Student: The target is an acyl carrier protein from the Patescibacteria group, possibly just one domain: MTDTEILEEIKAIIEKQFGIEHENIEEDMELDQDLNITDLEIDDLISAIEYKYDIKIPEEKAADLVKVSDLVAYVYENINKTI

The starting antibody Fv is: VH: EVQLQESGPSLVKPSQTLSLTCSVTGDSRRVTFWSWIRKFPGNKLEYMGYINQRGITIYHPSLKSRISITRDTSKNQYYLQLNSVTTEDTATYYCASTRLGVWGAGTTVTVSS VL: DIVLTQSPATLSVTPGDSVSLSCRASQSVGTDLHWYQQKSHESPRLLIKYASRLMSGIPSRFSGSGSGTDFTLSINSVETEDFGMYFCQQDYNLILTFGGGTKLEIK

Predicted starting complex, target first:
Amino acid sequence: MTDTEILEEIKAIIEKQFGIEHENIEEDMELDQDLNITDLEIDDLISAIEYKYDIKIPEEKAADLVKVSDLVAYVYENINKTI
Amino acid sequence: EVQLQESGPSLVKPSQTLSLTCSVTGDSRRVTFWSWIRKFPGNKLEYMGYINQRGITIYHPSLKSRISITRDTSKNQYYLQLNSVTTEDTATYYCASTRLGVWGAGTTVTVSS
Amino acid sequence: DIVLTQSPATLSVTPGDSVSLSCRASQSVGTDLHWYQQKSHESPRLLIKYASRLMSGIPSRFSGSGSGTDFTLSINSVETEDFGMYFCQQDYNLILTFGGGTKLEIK
């Protein structure tokens, strides 16, 4: 699965969960500062991503996921670690 | 663990408003979507709508003129209100958190005069 | 909204048979297609999420395949506990919908 496909899927999750229109979500945006997603809402977003991709995002790694692109990169690198 | 339970009347007259409550117990922080779903006689399921963690609602288009989904986060309760019911609204009503695979037991509502 | 058409409406089988249930979407839903089982007097139970991902605790005789518009739920060697209703459901867009269901019944 490509990072472009993952980006579009993550945008869809953000739109569905927080009501932010797809066109207002860009990969270089910060979750809290640009998208106004609070710390509690970031936890829920992380949970939604874990559910969709069957991955685990440890709390220490979640703190490093500041931008939309950080989420995409994490998913890209971890979706294929089934071995 | 999260548990969901529906409550409300089992009989409603036509033209009245159906009001149901979904009560949440357990680790409610993991629930980010609250859905109302109904099953008609004949085993057809309809996704009625949901409310997200920002309080934004999305309703099935066939219901949007009659439906309201609201919440009281301090009580961990979610509410369904369906106005102007007819006998076609007779169904078993479920609240669910579909992401967690958790459903209430359902409550059967009959609309009859 | 996205219409999900399930076929057949009823499938009569003998325990031990292998079966396939079809779900077709009116437009592409990618892999955002999920399968539920509902037995009499029970709440729906999620079997498979995202077309092919078997939920924890679901027997391995269940499997799912497909993407886009055509999806299949397969049951290898049906057991008596498998009889009941099966529904597909999509959450590709903001208006979530269910298919009309397939009833799996004993022949």
């Amino acid at each position: 699965m490509t990072d472009t496909e993952i980006l579009e899927e993550i945008k869809a999750i953000i739109e569905k969960q927080f009501g932010i229109e797809h066109e207002n979500i860009e990969e270089d945006m910060e979750l809290d500062q640009d998208l106004n997603i609070t710390d509690l809402e970031i936890d829920d977003l992380i949970s939604a991503i874990e559910y969709k991709y069957d991955i685990k995002i440890p709390e220490e790694k979640a703190a490093d996921l500041v931008k939309v692109s950080d989420l995409v990169a994490y998913v890209y690198e971890n979706i294929n670690k089934t071995i | 663990e999260v548990q969901l339970q529906e409550s409300g009347p089992s009989l409603v007259k036509p033209s009245q408003t159906l009001s149901l409550t979904c009560s949440v117990t357990g680790d409610s922080r993991r629930v980010t979507f609250w859905s109302w779903i109904r099953k008609f006689p004949g085993n057809k399921l309809e996704y009625m709508g949901y409310i997200n963690q920002r309080g934004i609602t999305i309703y099935h288009p066939s219901l949007k003129s009659r439906i309201s989904i609201t919440r009281d986060t301090s009580k961990n309760q979610y509410y369904l209100q369906l106005n102007s019911v007819t006998t076609e609204d007779t169904a078993t009503y479920y609240c669910a958190s579909t992401r967690l695979g958790v459903w209430g037991a359902g409550t059967t509502v009959t609309v009859s005069s | 909204d996205i219409v999900l058409t399930q076929s057949p409406a009823t499938l009569s089988v003998t325990p031990g048979d292998s079966v396939s249930l079809s779900c077709r979407a009116s437009q592409s839903v990618g892999t955002d297609l999920h399968w539920y089982q509902q037995k009499s007097h029970e709440s729906p139970r999620l079997l498979i999420k995202y077309a092919s991902r078997l939920m924890s605790g679901i027997p391995s005789r269940f499997s799912g395949s497909g993407s886009g518009t055509d999806f299949t739920l397969s049951i290898n060697s049906v057991e008596t506990e498998d009889f009941g209703m099966y529904f597909c459901q999509q959450d590709y867009n903001l208006i979530l919908t269910f298919g009309g269901g397939t009833k799996l019944e004993i022949k």

What does the site look like?

Tutor: It is mostly helical. Numbering runs sequentially along each chain; H: and L: mark heavy and light residues, and target residues have no prefix. The heavy chain meets Lys16, Gln17, Phe18, Glu41 and Asp44, while the light chain also reaches Lys16 and covers Tyr51 through Asp54. Every structure and outcome here comes from computer prediction, with no lab measurement.

Student: Is combining H:Arg29 to His, H:Asn52 to Gly and H:Arg99 to Ile harmful or helpful?

Tutor: Very harmful, the prediction says. H:Asn52 and H:Arg99 both hydrogen-bond to Gln17, which Gly and Ile side chains cannot do. That may explain why the mutant has no reliable pose.

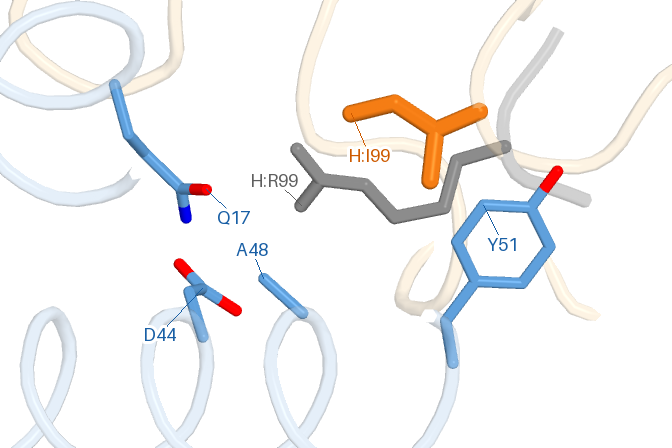
H:Arg99 to Ile, overlaid on the earlier pose near Gln17 and Tyr51, with the old side chain gray, the new orange and the target blue. Here and below, any dashes link polar atoms that lie close in one sampled model; the text goes by what most predictions agree on, which may be fewer bonds.

Student: Where does H:Arg30 to Gly, H:Arg54 to Ile, L:Tyr50 to Trp and L:Leu94 to Ile stand against the baseline, our best design so far?

Tutor: Far behind in predicted binding, with no clear placement. H:Arg54, in CDR-H2, packs against Phe18, bonds to the Asn36 backbone and salt-bridges Glu41. Ile could only pack, though the other mutations may contribute.

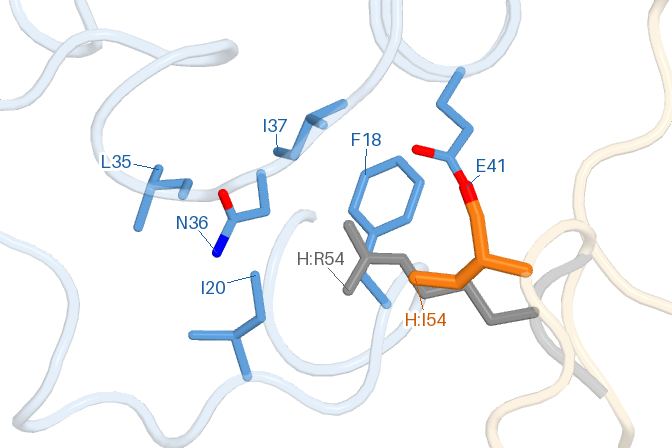
H:Arg54 to Ile, near Phe18, Asn36 and Glu41.

Student: Is binding enhanced by H:Arg54 to Gly, L:Lys49 to Arg, L:Tyr50 to Leu and L:Asp91 to Asn?

Tutor: No, it is predicted to be greatly diminished, and the docking is uncertain. Charges pairing with Glu41 and Lys16 disappear together, a plausible cause.

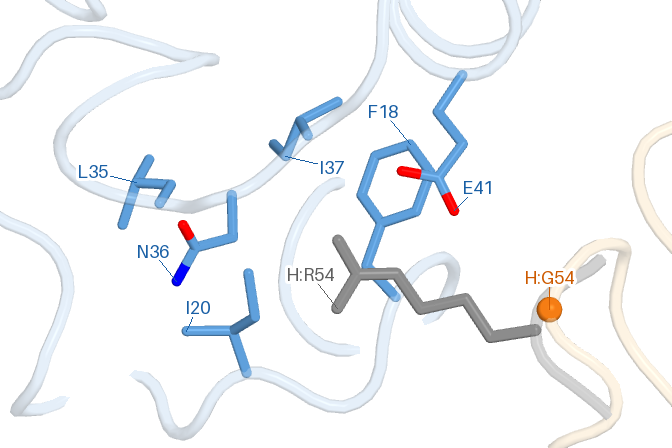
H:Arg54 to Gly, overlaid on the earlier pose near Phe18 and Glu41.

Student: Does L:Asp32 to Asn alone retain, exceed or fall short of the baseline's binding?

Tutor: It falls far short in the model, which finds no dependable pose. This CDR-L1 Asp salt-bridges Lys52. Asn is similar in size but neutral, so the charge probably matters.

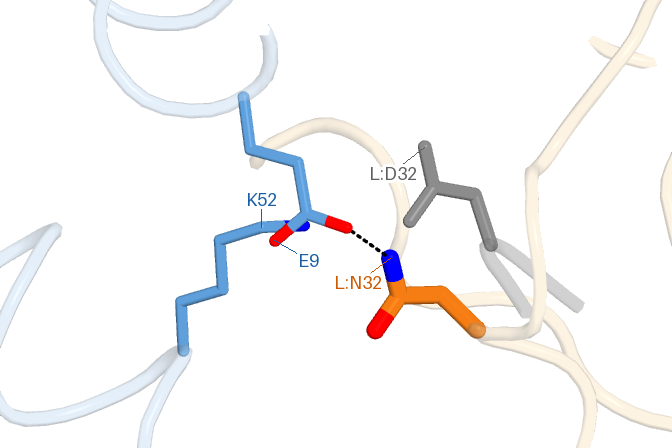
L:Asp32 to Asn, near Glu9 and Lys52.

Student: Do H:Arg30 to Met, H:Arg54 to Tyr and L:Arg53 to Gln help or harm?

Tutor: They apparently do great harm, leaving the predicted placement unresolved. Neutral replacements cannot keep the salt bridges from H:Arg54 to Glu41 and L:Arg53 to Asp54, which may be why.

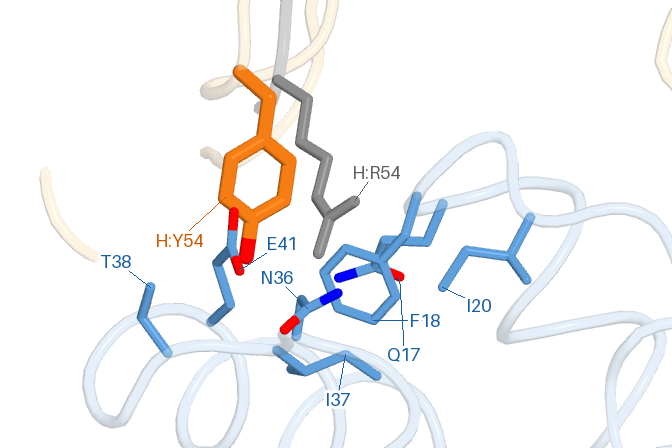
H:Arg54 to Tyr, overlaid on the earlier pose near Phe18 and Glu41.

Student: Where does H:Gly101 to Pro stand?

Tutor: Far ahead in the prediction, and it becomes the baseline. Gly makes no steady contact and Pro only grazes Tyr51, so direct contact explains little. Pro may stiffen CDR-H3. Elsewhere, H:Asn52 gains a hydrogen bond to the Lys16 backbone and H:Gln53 one to Asp44.

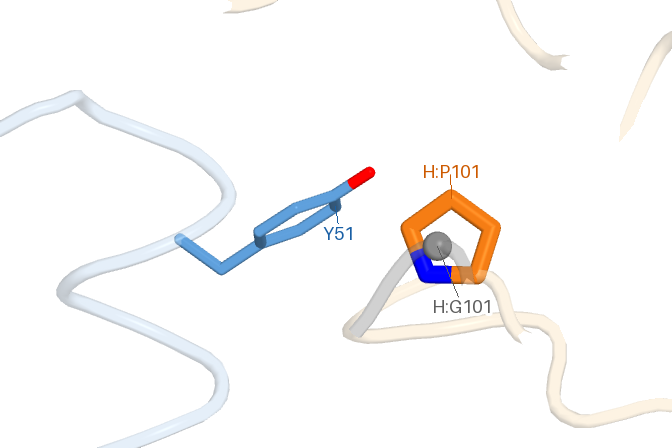
H:Gly101 to Pro, beside Tyr51.

Student: Do H:Asn52 to Asp, L:Tyr50 to Ile, L:Tyr92 to Lys and L:Asn93 to Tyr enhance binding?

Tutor: No, expected binding drops sharply, without a trustworthy pose. H:Asn52 bonds to the Lys16 and Gln17 backbone, and Asp cannot donate such hydrogen bonds. Removing the ring against Tyr51 and Lys52 may also hurt.

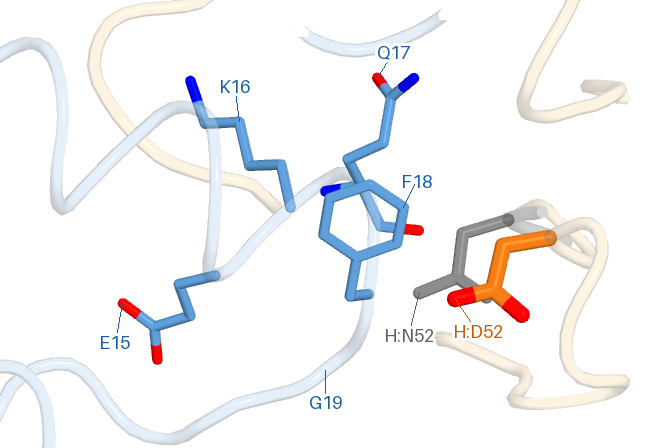
H:Asn52 to Asp, overlaid on the earlier pose near Lys16 and Gln17.

Student: Is binding retained with H:Phe33 to His, H:Ile56 to His and L:Asp91 to Glu?

Tutor: Roughly retained, by prediction, so the baseline stays. The pose shifts: H:His56 packs on Leu40 and Glu41 and bonds to Asp44, while H:Asn52 and L:Glu91 lack the earlier bonds to Lys16. Gains and losses seem to cancel.

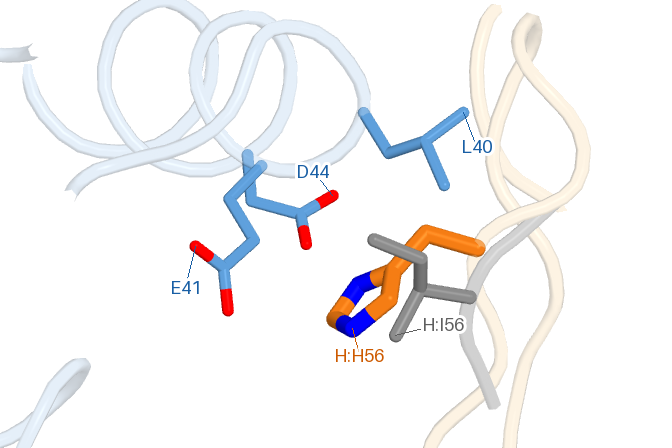
H:Ile56 to His near Leu40, Glu41 and Asp44, with the old binder overlaid on the new pose.

Student: Are L:Lys49 to Glu, L:Tyr92 to Arg and L:Asn93 to Phe harmful or helpful?

Tutor: Helpful, the model suggests, and all three carry forward. Framework position L:49 gives up its Asp54 salt bridge but still bonds to Tyr51. L:Arg92 pairs with Glu9, where Tyr only brushed Lys16, and L:Phe93 makes little contact. The new pair may outweigh the lost one.

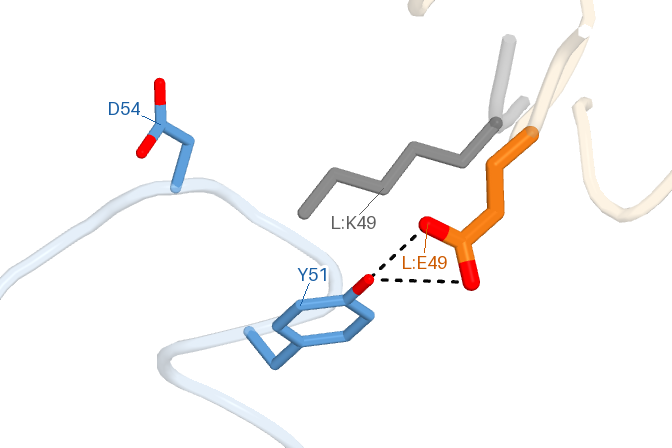
L:Lys49 to Glu, near Tyr51 and Asp54.

Student: Where do H:Arg54 to Tyr, H:Ile56 to Lys, L:Arg53 to Asp and L:Asp91 to His leave us?

Tutor: Far behind, as computed. The antibody docks differently, with H:Tyr54 against Pro58 and Glu59 instead of Phe18, and L:His91 bonded to Glu41 instead of Lys16. These contacts apparently substitute poorly.

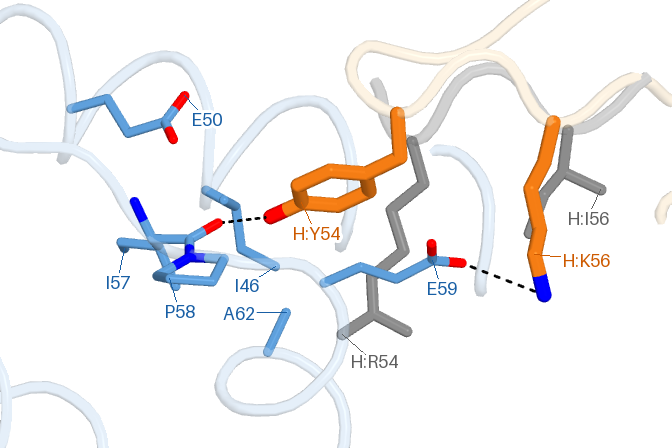
H:Arg54 to Tyr and H:Ile56 to Lys near Pro58 and Glu59, with the old binder overlaid on the new pose.

Student: Is binding enhanced by H:Thr32 to His, L:Tyr50 to Ser and L:Leu94 to Lys?

Tutor: No, it is predicted to be much weaker. H:His32 adds contacts with Asp44 and Ala48, and L:Lys94 salt-bridges Glu15 and Glu21. However, L:Lys94 no longer packs on Lys16, and L:Ser50 hardly reaches Lys52. The lost packing may count for more.

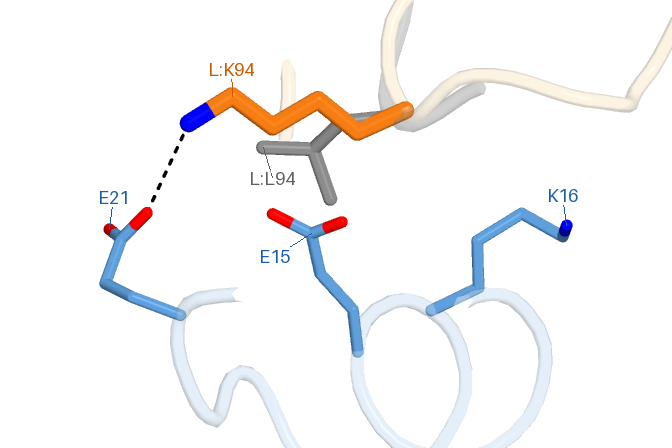
L:Leu94 to Lys, near Glu15, Lys16 and Glu21.

Student: Does H:Phe33 to Met, L:Asp32 to Ser and L:Tyr50 to Trp match, exceed or fall short of the baseline?

Tutor: It falls far short in modelled binding. L:Ser32 reduces the Lys52 salt bridge to a hydrogen bond, again suggesting that charge matters there. L:Trp50 loses Tyr51, H:Met33 loses Gln17, and the L:Arg92 pair with Glu9 breaks.

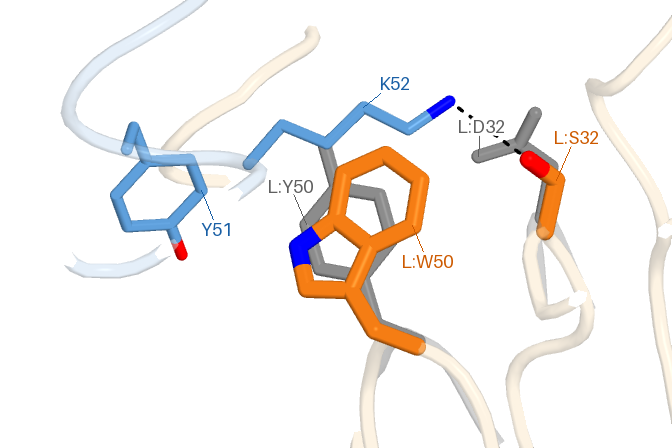
L:Tyr50 to Trp and L:Asp32 to Ser, near Tyr51 and Lys52.

Student: Do H:Phe33 to Arg, H:Ile56 to Leu, H:Arg99 to His and L:Tyr50 to His harm or help?

Tutor: The predicted harm is large, and no convincing complex emerges. H:Phe33 packs against Lys16, so Arg could bring like charges together, though nothing isolates that effect.

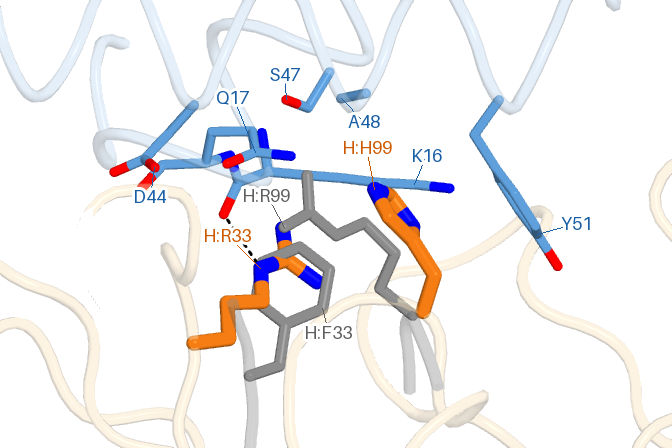
H:Arg99 to His and H:Phe33 to Arg, near Lys16, Gln17 and Ala48.

Student: How does H:Arg54 to Thr, L:Thr31 to Val and L:Glu49 to Met compare?

Tutor: It trails badly in the prediction. H:Thr54 seems too short for Arg's backbone bonds and lacks the charge for Glu41. L:Met49 keeps its Tyr51 packing without the hydrogen bond, and L:Val31 merely skims Glu9.

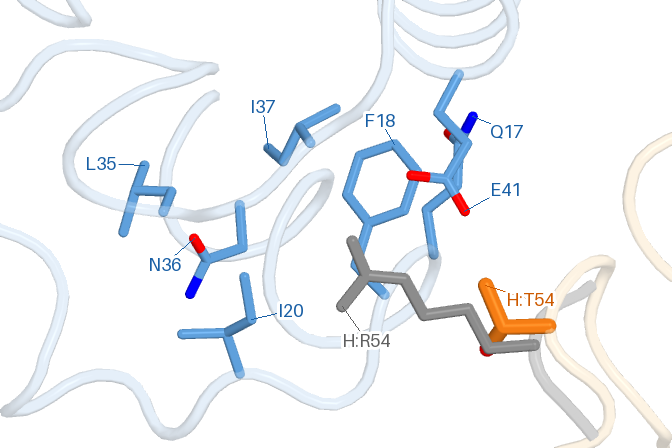
H:Arg54 to Thr, near Phe18, Asn36 and Glu41.

Student: Do H:Phe33 to Ile, L:Arg53 to Gln and L:Leu94 to Trp strengthen binding?

Tutor: No, it is expected to weaken greatly, and the pose is in doubt. Two side chains packed against Lys16 change shape, and L:Gln53 may not reach the Tyr51 and Lys52 backbone as Arg does. The cause remains unclear.

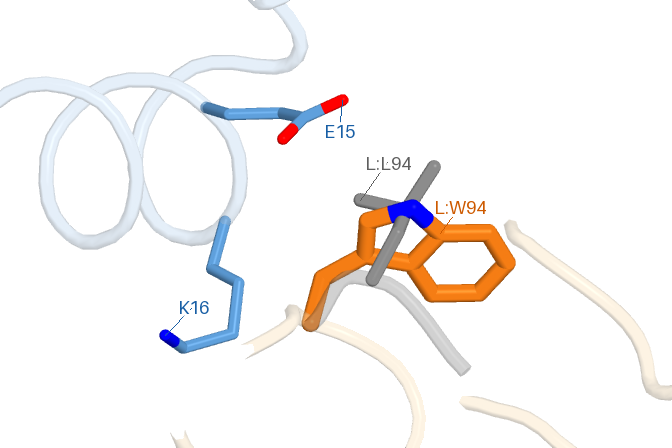
L:Leu94 to Trp, overlaid on the earlier pose near Glu15 and Lys16.

Student: Does H:Phe33 to Met, H:Arg99 to Asn, L:Gly30 to Leu and L:Arg92 to Leu keep, exceed or fall below the baseline's binding?

Tutor: It exceeds it in the model, and all four are kept. L:Leu30 packs on Glu5 and Glu9, where Gly offered nothing. L:Leu92 trades its salt bridge for packing on Glu9 and a backbone bond to Lys16. H:Met33 preserves Phe's contacts, while H:Asn99 lets go of Ala48. Covering the glutamates' carbon stems may be the benefit.

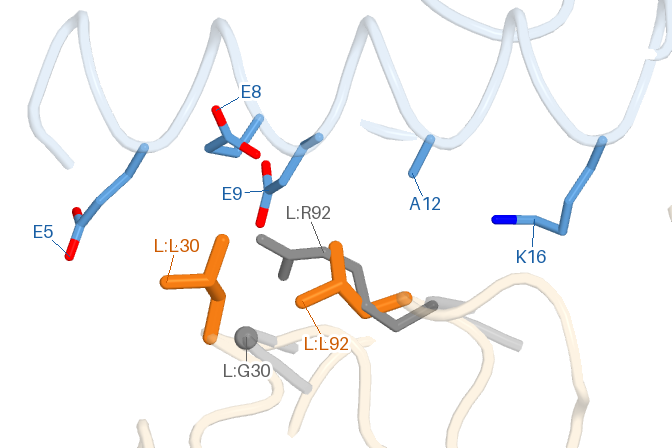
L:Arg92 to Leu and L:Gly30 to Leu, near Glu5, Glu9 and Lys16.

Student: Are H:Ile56 to Glu, L:Thr31 to Ser and L:Tyr50 to Glu helpful or harmful?

Tutor: Very harmful, according to the prediction. L:Glu50 gains a salt bridge to Lys52 but sits near Glu9, which probably repels it. L:Ser31 loses Thr's contacts with Met1 and its bond to Glu9. H:Glu56 stays peripheral, while H:Asn52 loses its backbone bonds.

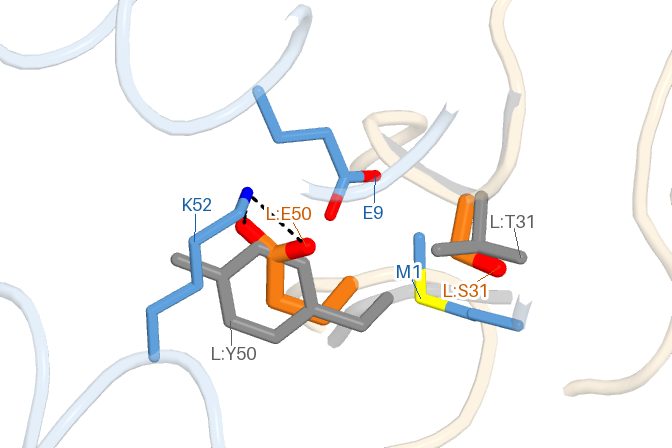
L:Tyr50 to Glu and L:Thr31 to Ser, near Met1, Glu9 and Lys52.

Student: Where does H:Thr32 to Asn, L:Glu49 to Lys and L:Tyr50 to Gln stand?

Tutor: Ahead in predicted binding, so it becomes the baseline. L:Lys49 restores the Asp54 salt bridge, and H:Asn32 adds packing on Asp44. L:Gln50 keeps Tyr's packing on Lys52 and adds a hydrogen bond without putting negative charge near Glu9. The credit cannot be divided.

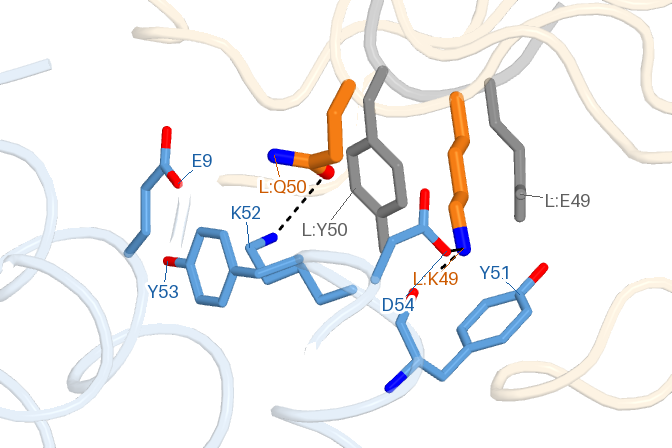
L:Glu49 to Lys and L:Tyr50 to Gln, near Tyr51, Lys52 and Asp54.

Student: Which design is best overall?

Tutor: That last mutant, which has a confidently modelled interface and is predicted to bind far better than the start: VH: EVQLQESGPSLVKPSQTLSLTCSVTGDSRRVNMWSWIRKFPGNKLEYMGYINQRGITIYHPSLKSRISITRDTSKNQYYLQLNSVTTEDTATYYCASTNLPVWGAGTTVTVSS VL: DIVLTQSPATLSVTPGDSVSLSCRASQSVLTDLHWYQQKSHESPRLLIKQASRLMSGIPSRFSGSGSGTDFTLSINSVETEDFGMYFCQQDLFLILTFGGGTKLEIK

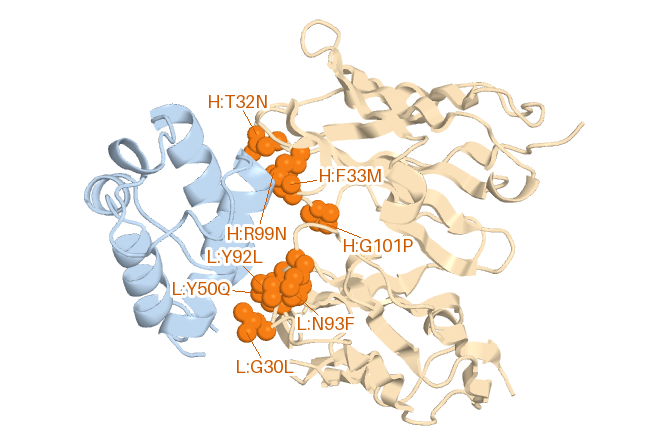
The final complex, with the target pale blue, the binder pale orange and side chains differing from the start as orange spheres.

Student: What does this target want from a binder?

Tutor: The clearest preferences in the predictions, from single mutations, are Pro over Gly at H:101 and negatively charged Asp over Asn at L:32, facing Lys52.

Combined mutations give less certain guidance. They favor Arg at H:54 for Phe18, Asn36 and Glu41, and Asn at H:52 for the Lys16 and Gln17 backbone. Hydrophobic side chains suit H:33 and L:94 around Lys16, and L:30 and L:92 over Glu9. Neutral, polar Gln fits at L:50, with L:Lys49 and L:Arg53 facing Asp54.

The predictions argue against replacing H:Arg54, neutralizing L:Asp32, adding negative charge at L:50 near Glu9, or giving up packing on Lys16 for extra salt bridges.